Q: What surface of the target does this antibody Fv cover?

A: It covers a helix end and the neighboring loops and strands of a bacterial glycosyl transferase family protein. All structures and outcomes here are predicted, not measured.

Q: The target is: MNIEKKDYLVSIIMPCFNSEKYISEAIESVLKQTYSNFELIIIDDNSTDSTLKIINSFRDNRITIISFDENQGAGVARNKGIEVANGRFIAFLDSDDLWSKNKLEAQIKFMLDNNYHLTYSYYQCFDKKWN

The starting Fv is: VH: EVQLVESGGGLIQPGGSLRLSCAASGLDFSALNMSWVRQAPGKGLEWVSVIFNNGVTYYADSVKGRFTISRDNSKNTLYLQMNSLRAEDTAVYYCARLGFRKASWGQGTLVTVSS VL: DIQMTQSPSSLSASVGDRVTITCQASQDIDGALNWYQQKPGKAPKLLIYDASTLQTGVPSRFSGSGSGTDFTFTISSLQPEDIATYYCQQHDSHSQTFGQGTRLEIK

Computed backbone of the complex, before any changes:
């Protein structure tokens, strides 16, 4: 019996602005996820610090970088990410937040068990910064 | 505004080769998965191929081994190399962005495979 | 590849009629189904995505429903400008296959 495994692409949208202190750890927390079928869409909102340099130092073909020519705010950055997203599911991660290793795996299971078609990342849920 | 402009169609003999191009503007091309869809005269739409933003490719069974999709992100251009052409490959070929919730299509370019 | 079977292949109806087109997937695709309209000589236009959500600017007489393997597209009151061929398209897999199309004509 061949049951087709559904391996959904997740588009992770990360707006960032002047996040040089945090962006590296945020990106690493995504790259270390146990659920690996994702694209990370980083929207640089015209950062003036080392944020973009740090982002460009990552060599993972799942990362897509879009830089604005002027600061337009987090809402506009999120909307751009949604516009270019290729994934079945959409998740959001701020550039100063971290995900636990199993975050995507758990979230995907939850959404599939409840038949959700479009999902925003679940930020609150945390007794701690990680959760 | 999004524009997808195909070129490279024409008349070719069976067994021949053509390369189609699609020039894209008005969208973040390097971020998007891009597709070819064809339509034989008087017939329905047939999905042909997709290339993901990370370079991964997939093909319809009818073209596997004969067609190669590729992209040049520095030129915002999508390509379809078509080899070993057959009469049943005769169609209008559309360049498309087939998002789950949003779609963009070119005007199409005609490929005719005939003796 | 997931096979998409539309029914009927063609139909004629009068202005004001309710029109129904069905689409069946060869396997469960959840709600990952879009409906396109194509007028002669034109590229297809997305009308409905994810089975039931109308694209911006699409008239409310168009609707879609279904999940799993069985899907329905409805025009509640046919208008002369609705003459076209209609296609379902699945996007559950990377090979985003189309139904064979339904040619709609006005009597």
């Amino acid at each position: 019996m061949n049951i087709e495994k559904k391996d959904y692409l997740v588009s992770i949208i990360m707006p960032c602005f002047n996040s040089e202190k945090y962006i590296s750890e945020a990106i690493e927390s995504v790259l270390k996820q146990t659920y690996s079928n994702f694209e990370l869409i980083i929207i640089d909102d015209n950062s003036t610090d080392s944020t973009l340099k740090i982002i460009n130092s990552f060599r993972d073909n799942r990362i897509t970088i879009i830089s604005f020519d002027e600061n337009q705010g987090a809402g506009v950055a999120r909307n751009k990410g949604i516009e270019v997203a290729n994934g079945r599911f959409i998740a959001f991660l701020d550039s100063d937040d971290l995900w636990s290793k199993n975050k995507l795996e758990a979230q995907i299971k939850f959404m599939l068990d409840n038949n959700y078609h479009l999902t925003y990342s679940y930020y609150q849920c945390f007794d701690k910064k990680w959760n | 505004e999004v524009q997808l402009v195909e070129s490279g169609g024409g008349l070719i003999q069976p067994g021949g080769s053509l390369r189609l191009s699609c020039a894209a503007s008005g969208l973040d091309f390097s971020a998007l998965n891009m597709s070819w869809v064809r339509q034989a005269p008087g017939k329905g739409l047939e999905w042909v191929s997709v290339i993901f933003n990370n370079g991964v490719t997939y093909y319809a069974d009818s073209v596997k081994g004969r067609f190669t999709i590729s992209r040049d992100n520095s030129k915002n251009t999508l390509y379809l190399q078509m080899n070993s052409l057959r009469a049943e490959d005769t169609a209008v070929y559309y360049c498309a962005r087939l998002g789950f919730r949003k779609a963009s299509w070119g005007q199409g370019t005609l490929v005719t495979v005939s003796s | 590849d997931i096979q998409m079977t539309q029914s009927p292949s063609s139909l004629s109806a009068s202005v004001g009629d309710r029109v129904t087109i069905t689409c069946q997937a060869s396997q469960d695709i959840d709600g990952a189904l879009n409906w396109y309209q194509q007028k002669p000589g034109k590229a297809p236009k997305l009308l409905i995505y994810d089975a039931s959500t109308l694209q911006t600017g699409v008239p409310s007489r168009f609707s879609g429903s279904g999940s799993g393997t069985d899907f329905t597209f409805t025009i509640s009151s046919l208008q002369p400008e609705d003459i076209a061929t209609y296609y379902c398209q699945q996007h559950d897999s990377h090979s985003q296959t189309f139904g064979q199309g339904t040619r709609l004509e006005i009597k």

How are residues identified?

A: Numbering runs sequentially along each chain, not by an antibody scheme. Binder residues are marked heavy-chain or light-chain; all others are the target's. Each step is compared with the incumbent, the best design so far.

Q: What does heavy-chain phenylalanine 100 to asparagine do?

A: This CDR-H3 ring rests against Gly87 and Arg88. The substitution is computed to be strongly unfavorable, with no reliable pose. A small amide probably cannot replace that broad packing surface.

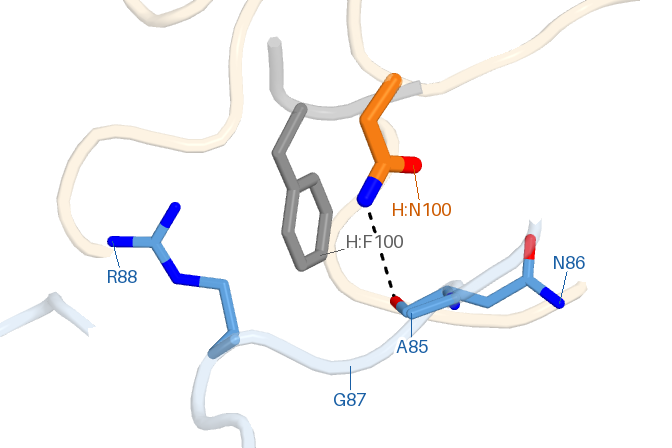
Heavy-chain phenylalanine 100 to asparagine near Gly87 and Arg88, with the old side chain gray, the new orange and the target blue. Each close-up shows one of several predicted models, with close polar atoms joined by dashes; the description keeps to bonds found in a majority of the models.

Q: And light-chain aspartate 30 to tyrosine?

A: The CDR-L1 aspartate only grazes Lys6 and Tyr8. Tyrosine is computed to be favorable and joins the incumbent. It lies against Lys6, and that packing seems to outweigh a lost hydrogen bond from heavy-chain Arg101 to the Arg88 backbone.

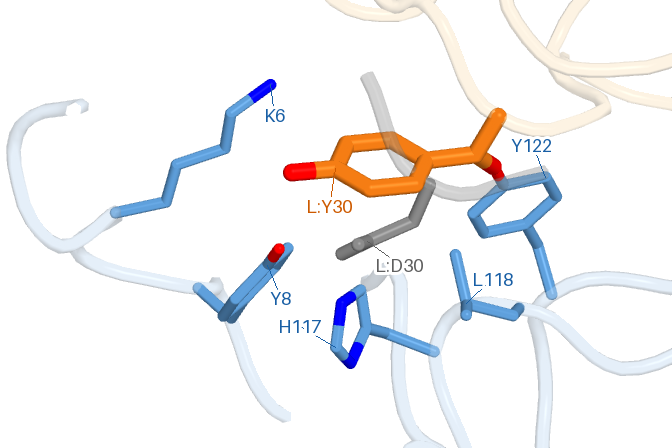
Light-chain aspartate 30 to tyrosine near Lys6 and Tyr8.

Q: What about heavy-chain asparagine 53 to tyrosine with heavy-chain phenylalanine 100 to histidine?

A: The CDR-H2 asparagine hydrogen-bonds to Glu39, while the phenylalanine covers Gly87 and Arg88. Together the substitutions are computed to be strongly unfavorable. No dependable pose emerges, and either the bulky tyrosine or the more polar histidine could be responsible.

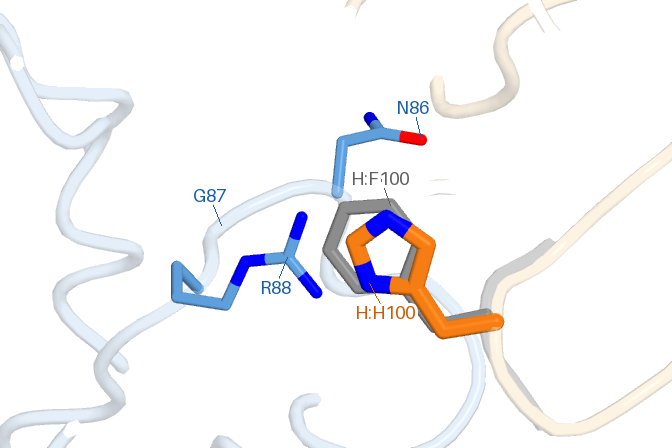
Heavy-chain phenylalanine 100 to histidine, overlaid on the earlier pose near Gly87 and Arg88.

Q: Heavy-chain arginine 101 to proline?

A: This CDR-H3 arginine leans on Tyr123. The computed effect is strongly unfavorable, leaving the pose uncertain. Proline restricts the backbone and may distort the loop.

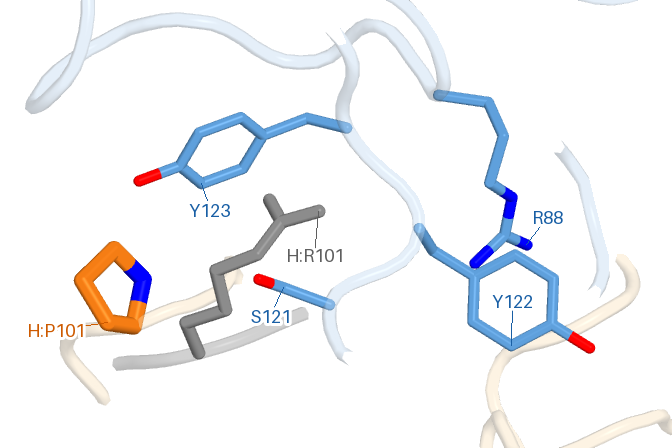
Heavy-chain arginine 101 to proline, overlaid on the earlier pose near Arg88 and Tyr123.

Q: How does heavy-chain leucine 32 to phenylalanine fare?

A: The leucine, in CDR-H1, touches Val84. Phenylalanine is computed to be highly unfavorable, and the Fv cannot be placed with confidence. The ring is probably too large for this spot.

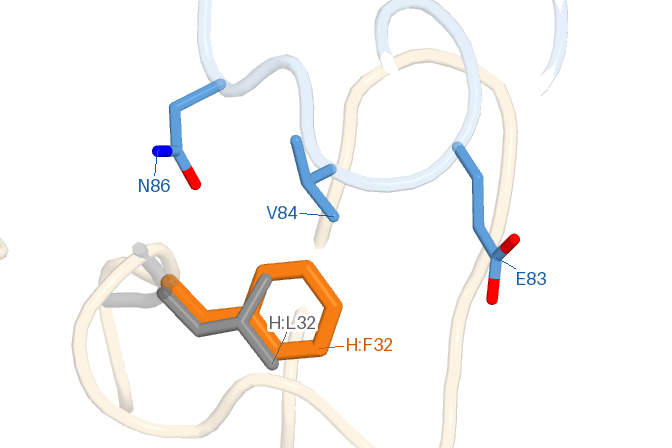
Heavy-chain leucine 32 to phenylalanine beside Val84.

Q: And heavy-chain arginine 97 to methionine?

A: This CDR-H3 arginine hydrogen-bonds to the Glu83 backbone. Replacing it is computed to be unfavorable. Methionine makes no lasting contact, and heavy-chain Asn33 loses Asn86, although light-chain Ala32 and light-chain Asp50 reach Tyr120. A hydrogen-bond donor likely helps anchor the helix end.

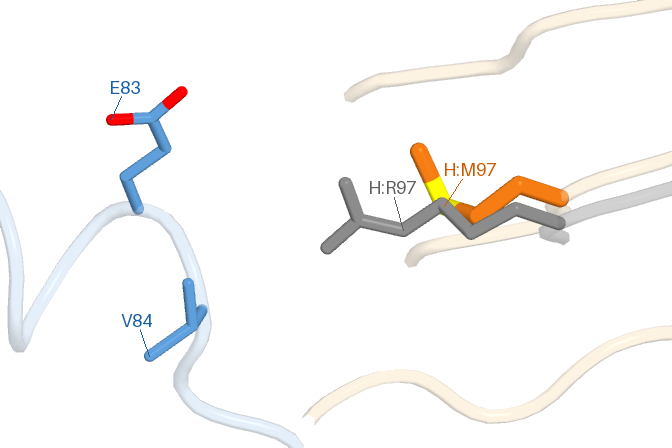
Heavy-chain arginine 97 to methionine near Glu83 and Val84.

Q: What of heavy-chain asparagine 53 to aspartate with light-chain tyrosine 30 to glutamate?

A: The asparagine bonds to Glu39, and the tyrosine contacts Lys6. This pair is computed to be strongly unfavorable and yields no trustworthy pose. Repulsion from Glu39 and loss of the ring are both plausible causes.

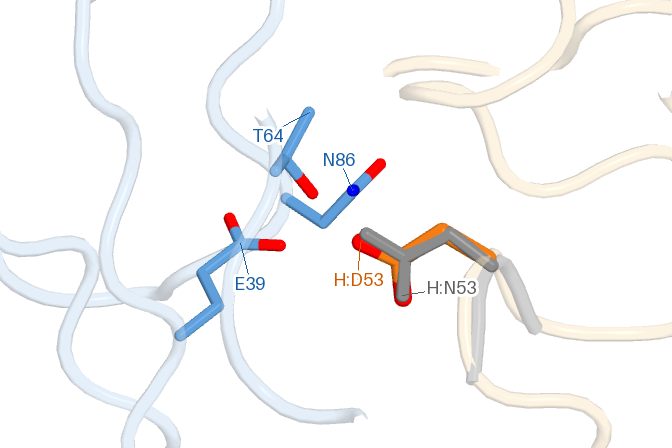
Heavy-chain asparagine 53 to aspartate, overlaid on the earlier pose near Glu39 and Thr64.

Q: Heavy-chain lysine 102 to histidine?

A: The CDR-H3 lysine forms a salt bridge with Glu83. The step is computed to be neutral, so the incumbent stays. Histidine scarcely reaches Glu83, suggesting that the bridge contributes little.

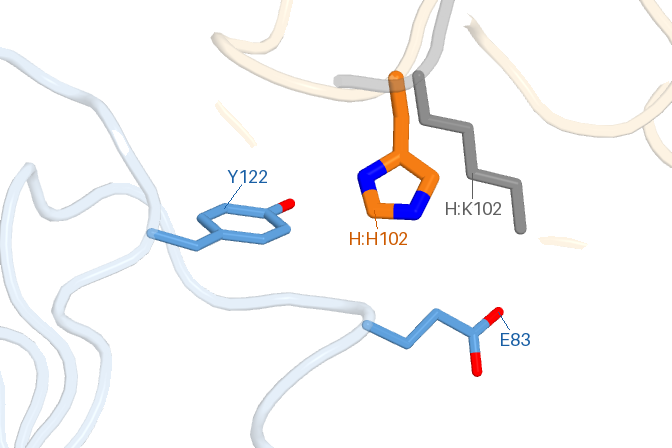
Heavy-chain lysine 102 to histidine near Glu83 and Tyr122.

Q: What happens with heavy-chain asparagine 33 to leucine?

A: This CDR-H1 residue holds Asn86 through packing and a backbone hydrogen bond. The computed outcome is about even, and leucine is not kept. Both contacts survive, but the pose shifts, gaining contacts with Tyr8, Leu9 and His117 while losing bonds to Glu39 and Arg88. These may cancel out.

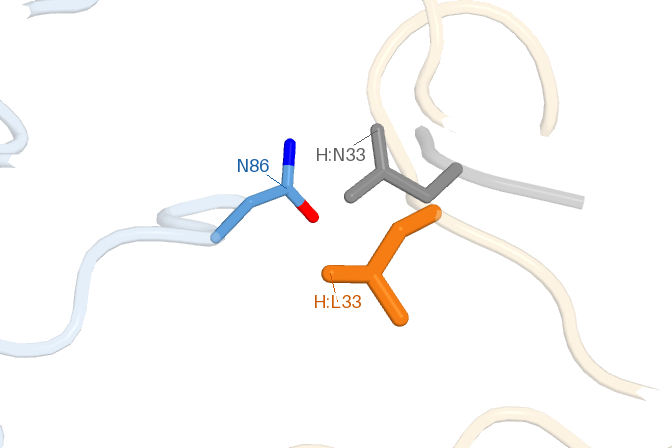
Heavy-chain asparagine 33 to leucine beside Asn86.

Q: And light-chain histidine 91 to aspartate?

A: The CDR-L3 histidine hydrogen-bonds to Arg88 through both backbone and side chain. Aspartate is computed to be favorable and is carried forward. It keeps the backbone bond and forms a salt bridge with Arg88, the likely source of the gain. CDR-H3 also adds contacts with Ala85, Asn86 and Gly87, while heavy-chain Lys102 loses its bridge.

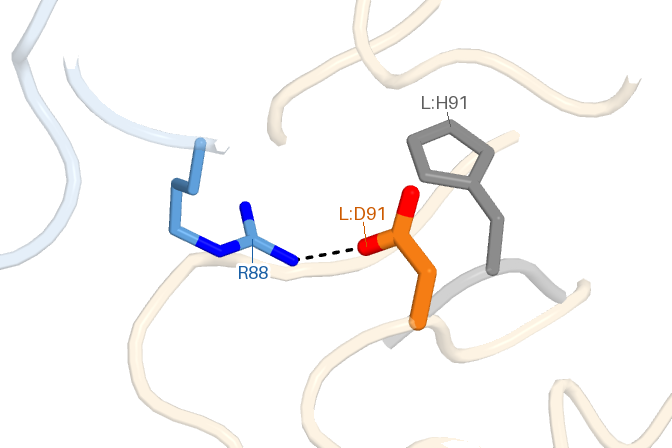
Light-chain histidine 91 to aspartate beside Arg88.

Q: Light-chain alanine 32 to isoleucine?

A: This CDR-L1 alanine just brushes Arg88. Enlarging it is computed to be unfavorable. Isoleucine presses against Tyr8 and Arg88, but heavy-chain Phe100 loses Asn86, so the bulk may disturb neighboring packing.

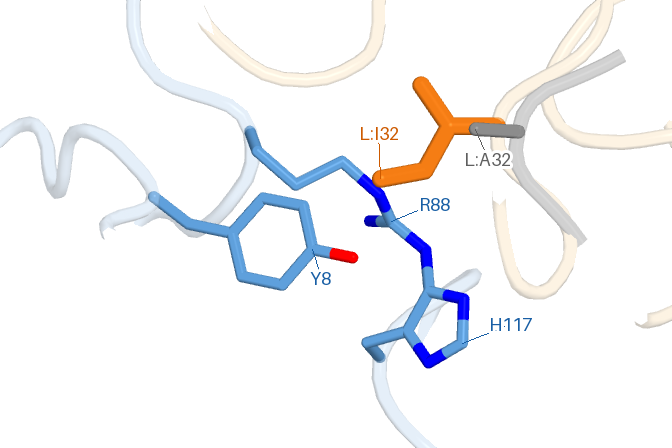
Light-chain alanine 32 to isoleucine near Tyr8 and Arg88.

Q: How about heavy-chain asparagine 33 to valine?

A: The asparagine still has its packing and backbone bond with Asn86. Valine is computed to be unfavorable. It retains both, so the contacts do not explain the result.

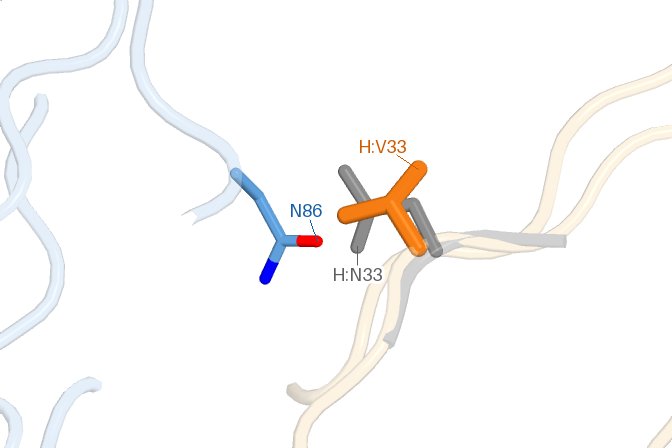
Heavy-chain asparagine 33 to valine beside Asn86.

Q: What about heavy-chain aspartate 28 to threonine with light-chain glycine 31 to asparagine?

A: The CDR-H1 aspartate touches Ile66 and Val84 and pairs with Lys80, close to the like-charged Glu83. The CDR-L1 glycine grazes Tyr116. The combination is computed to be neutral and is set aside. Threonine hydrogen-bonds to Lys80, and asparagine makes only glancing contacts. Light-chain Tyr30 trades Lys6 for Tyr8 and Leu112, while CDR-H3 loses contacts with Asn86 and Gly87. Relief of the repulsion may offset some losses.

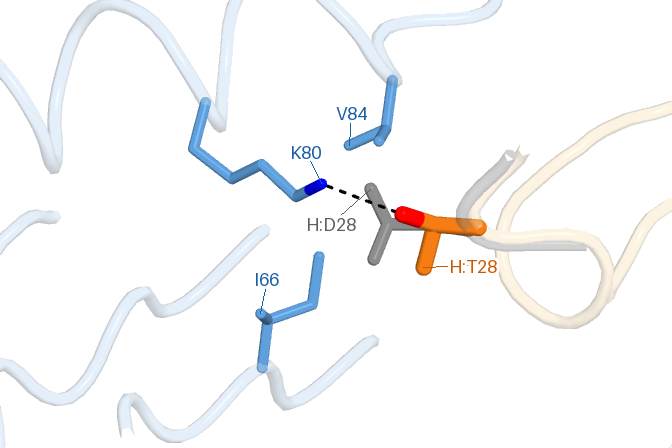
Heavy-chain aspartate 28 to threonine near Ile66, Lys80 and Val84.

Q: Heavy-chain valine 56 to asparagine?

A: This CDR-H2 valine has no persistent target contact. The computed effect is neutral, and the incumbent stands. Asparagine finds no partner either, presumably because the position lies outside the interface.

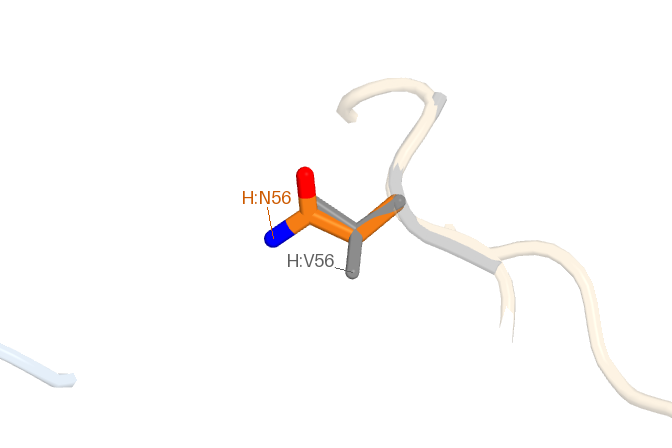
Heavy-chain valine 56 to asparagine, with no target residue close enough to draw.

Q: And light-chain glycine 31 to isoleucine with light-chain serine 95 to proline?

A: The glycine skims Tyr116, and the CDR-L3 serine has no stable contact. The pair is computed to be favorable, so both enter the incumbent. Isoleucine rests on Asn115, while proline stays unengaged. Light-chain Tyr30 leaves Lys6 for Tyr8, Leu112 and Asn115, and heavy-chain Asn53 loses its Glu39 bond. Better packing or a stiffer CDR-L3 could help, but neither substitution can be credited alone.

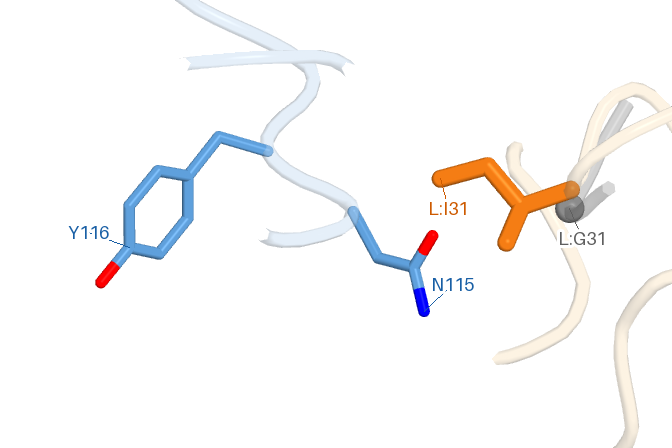
Light-chain glycine 31 to isoleucine near Asn115 and Tyr116.

Q: What follows from light-chain isoleucine 31 to glycine with light-chain aspartate 92 to asparagine?

A: The isoleucine contacts Asn115. The CDR-L3 aspartate forms a salt bridge with Lys6 and meets Tyr8 through packing and a hydrogen bond. Changing both is computed to be unfavorable. The new residues hardly touch the target, the pose shifts, light-chain Tyr30 loses Tyr8 and Leu112, and light-chain Asp28 loses its backbone bond to Lys6. Lost charge and lost packing may both matter.

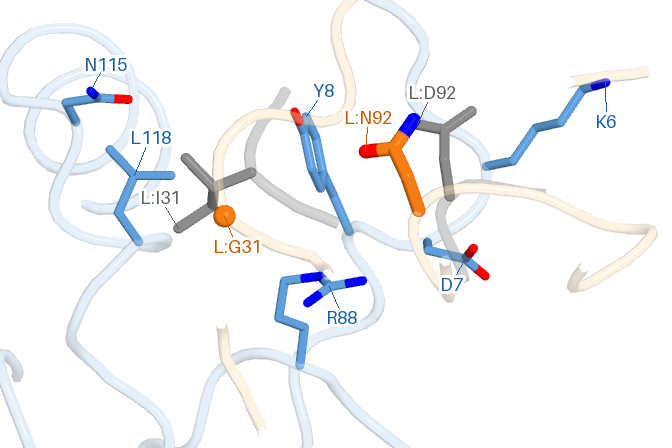
Light-chain isoleucine 31 to glycine and light-chain aspartate 92 to asparagine near Lys6, Tyr8 and Asn115.

Q: Light-chain tyrosine 30 to aspartate?

A: The tyrosine now nestles among Met1, Tyr8, Arg88, Phe89, Leu112 and Asn115, hydrogen-bonding to the backbones of Met111 and Tyr116. Its removal is computed to be unfavorable. Aspartate bonds only to His117, and light-chain Asp92 loses Tyr8, although heavy-chain Asn53 regains Glu39 and light-chain Ile31 reaches His117. A short acid probably cannot fill this largely nonpolar site.

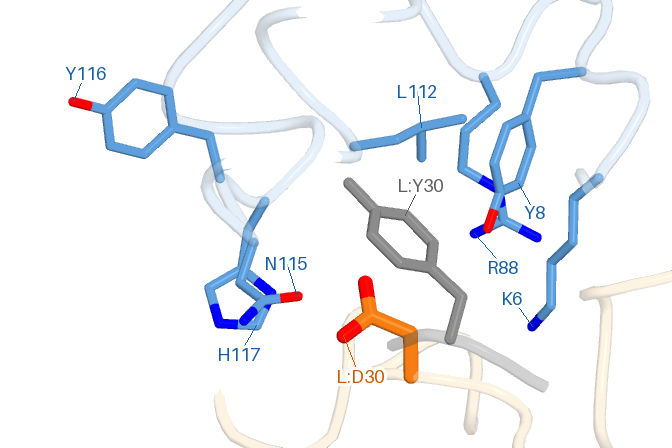
Light-chain tyrosine 30 to aspartate near Tyr8, Leu112 and His117.

Q: Which design is best overall?

A: The incumbent, which is computed to be far more favorable than the start. It carries light-chain aspartate 30 to tyrosine, glycine 31 to isoleucine, histidine 91 to aspartate and serine 95 to proline, with the heavy chain unchanged.

Its sequence is: VH: EVQLVESGGGLIQPGGSLRLSCAASGLDFSALNMSWVRQAPGKGLEWVSVIFNNGVTYYADSVKGRFTISRDNSKNTLYLQMNSLRAEDTAVYYCARLGFRKASWGQGTLVTVSS VL: DIQMTQSPSSLSASVGDRVTITCQASQDIYIALNWYQQKPGKAPKLLIYDASTLQTGVPSRFSGSGSGTDFTFTISSLQPEDIATYYCQQDDSHPQTFGQGTRLEIK

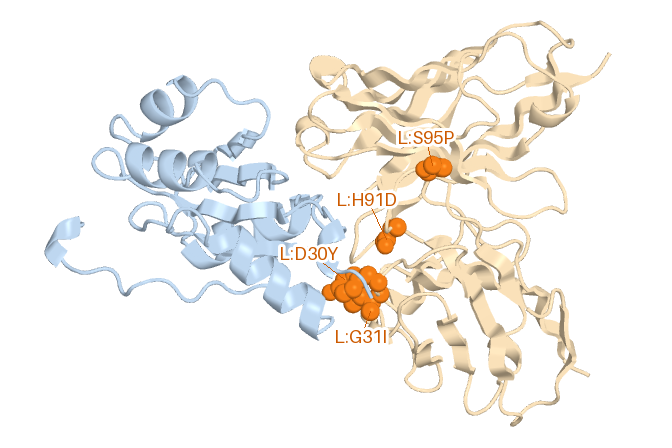
The whole complex, target pale blue and binder pale orange, with side chains that differ from the start as orange spheres.

Q: What does this target want from a binder?

A: The predictions favor a heavy chain that grips the stretch from Glu83 to Arg88. That means a leucine-sized side chain at heavy-chain 32, backbone bonds to Asn86 from heavy-chain 31 and 33, a nonpolar ring at heavy-chain 100, and arginines at heavy-chain 97 and 101 bonding to the target backbone.

They also favor acids facing the target's positive charges, at light-chain 50 and 91 for Arg88 and light-chain 92 for Lys6, though only position 91 is tested alone. Tyrosine suits light-chain 30, with isoleucine at light-chain 31 and proline at light-chain 95 supported as a pair.

They disfavor extra bulk at position 32 of either chain, valine at heavy-chain 33, a small polar residue at heavy-chain 100, proline at heavy-chain 101 and an acid at light-chain 30.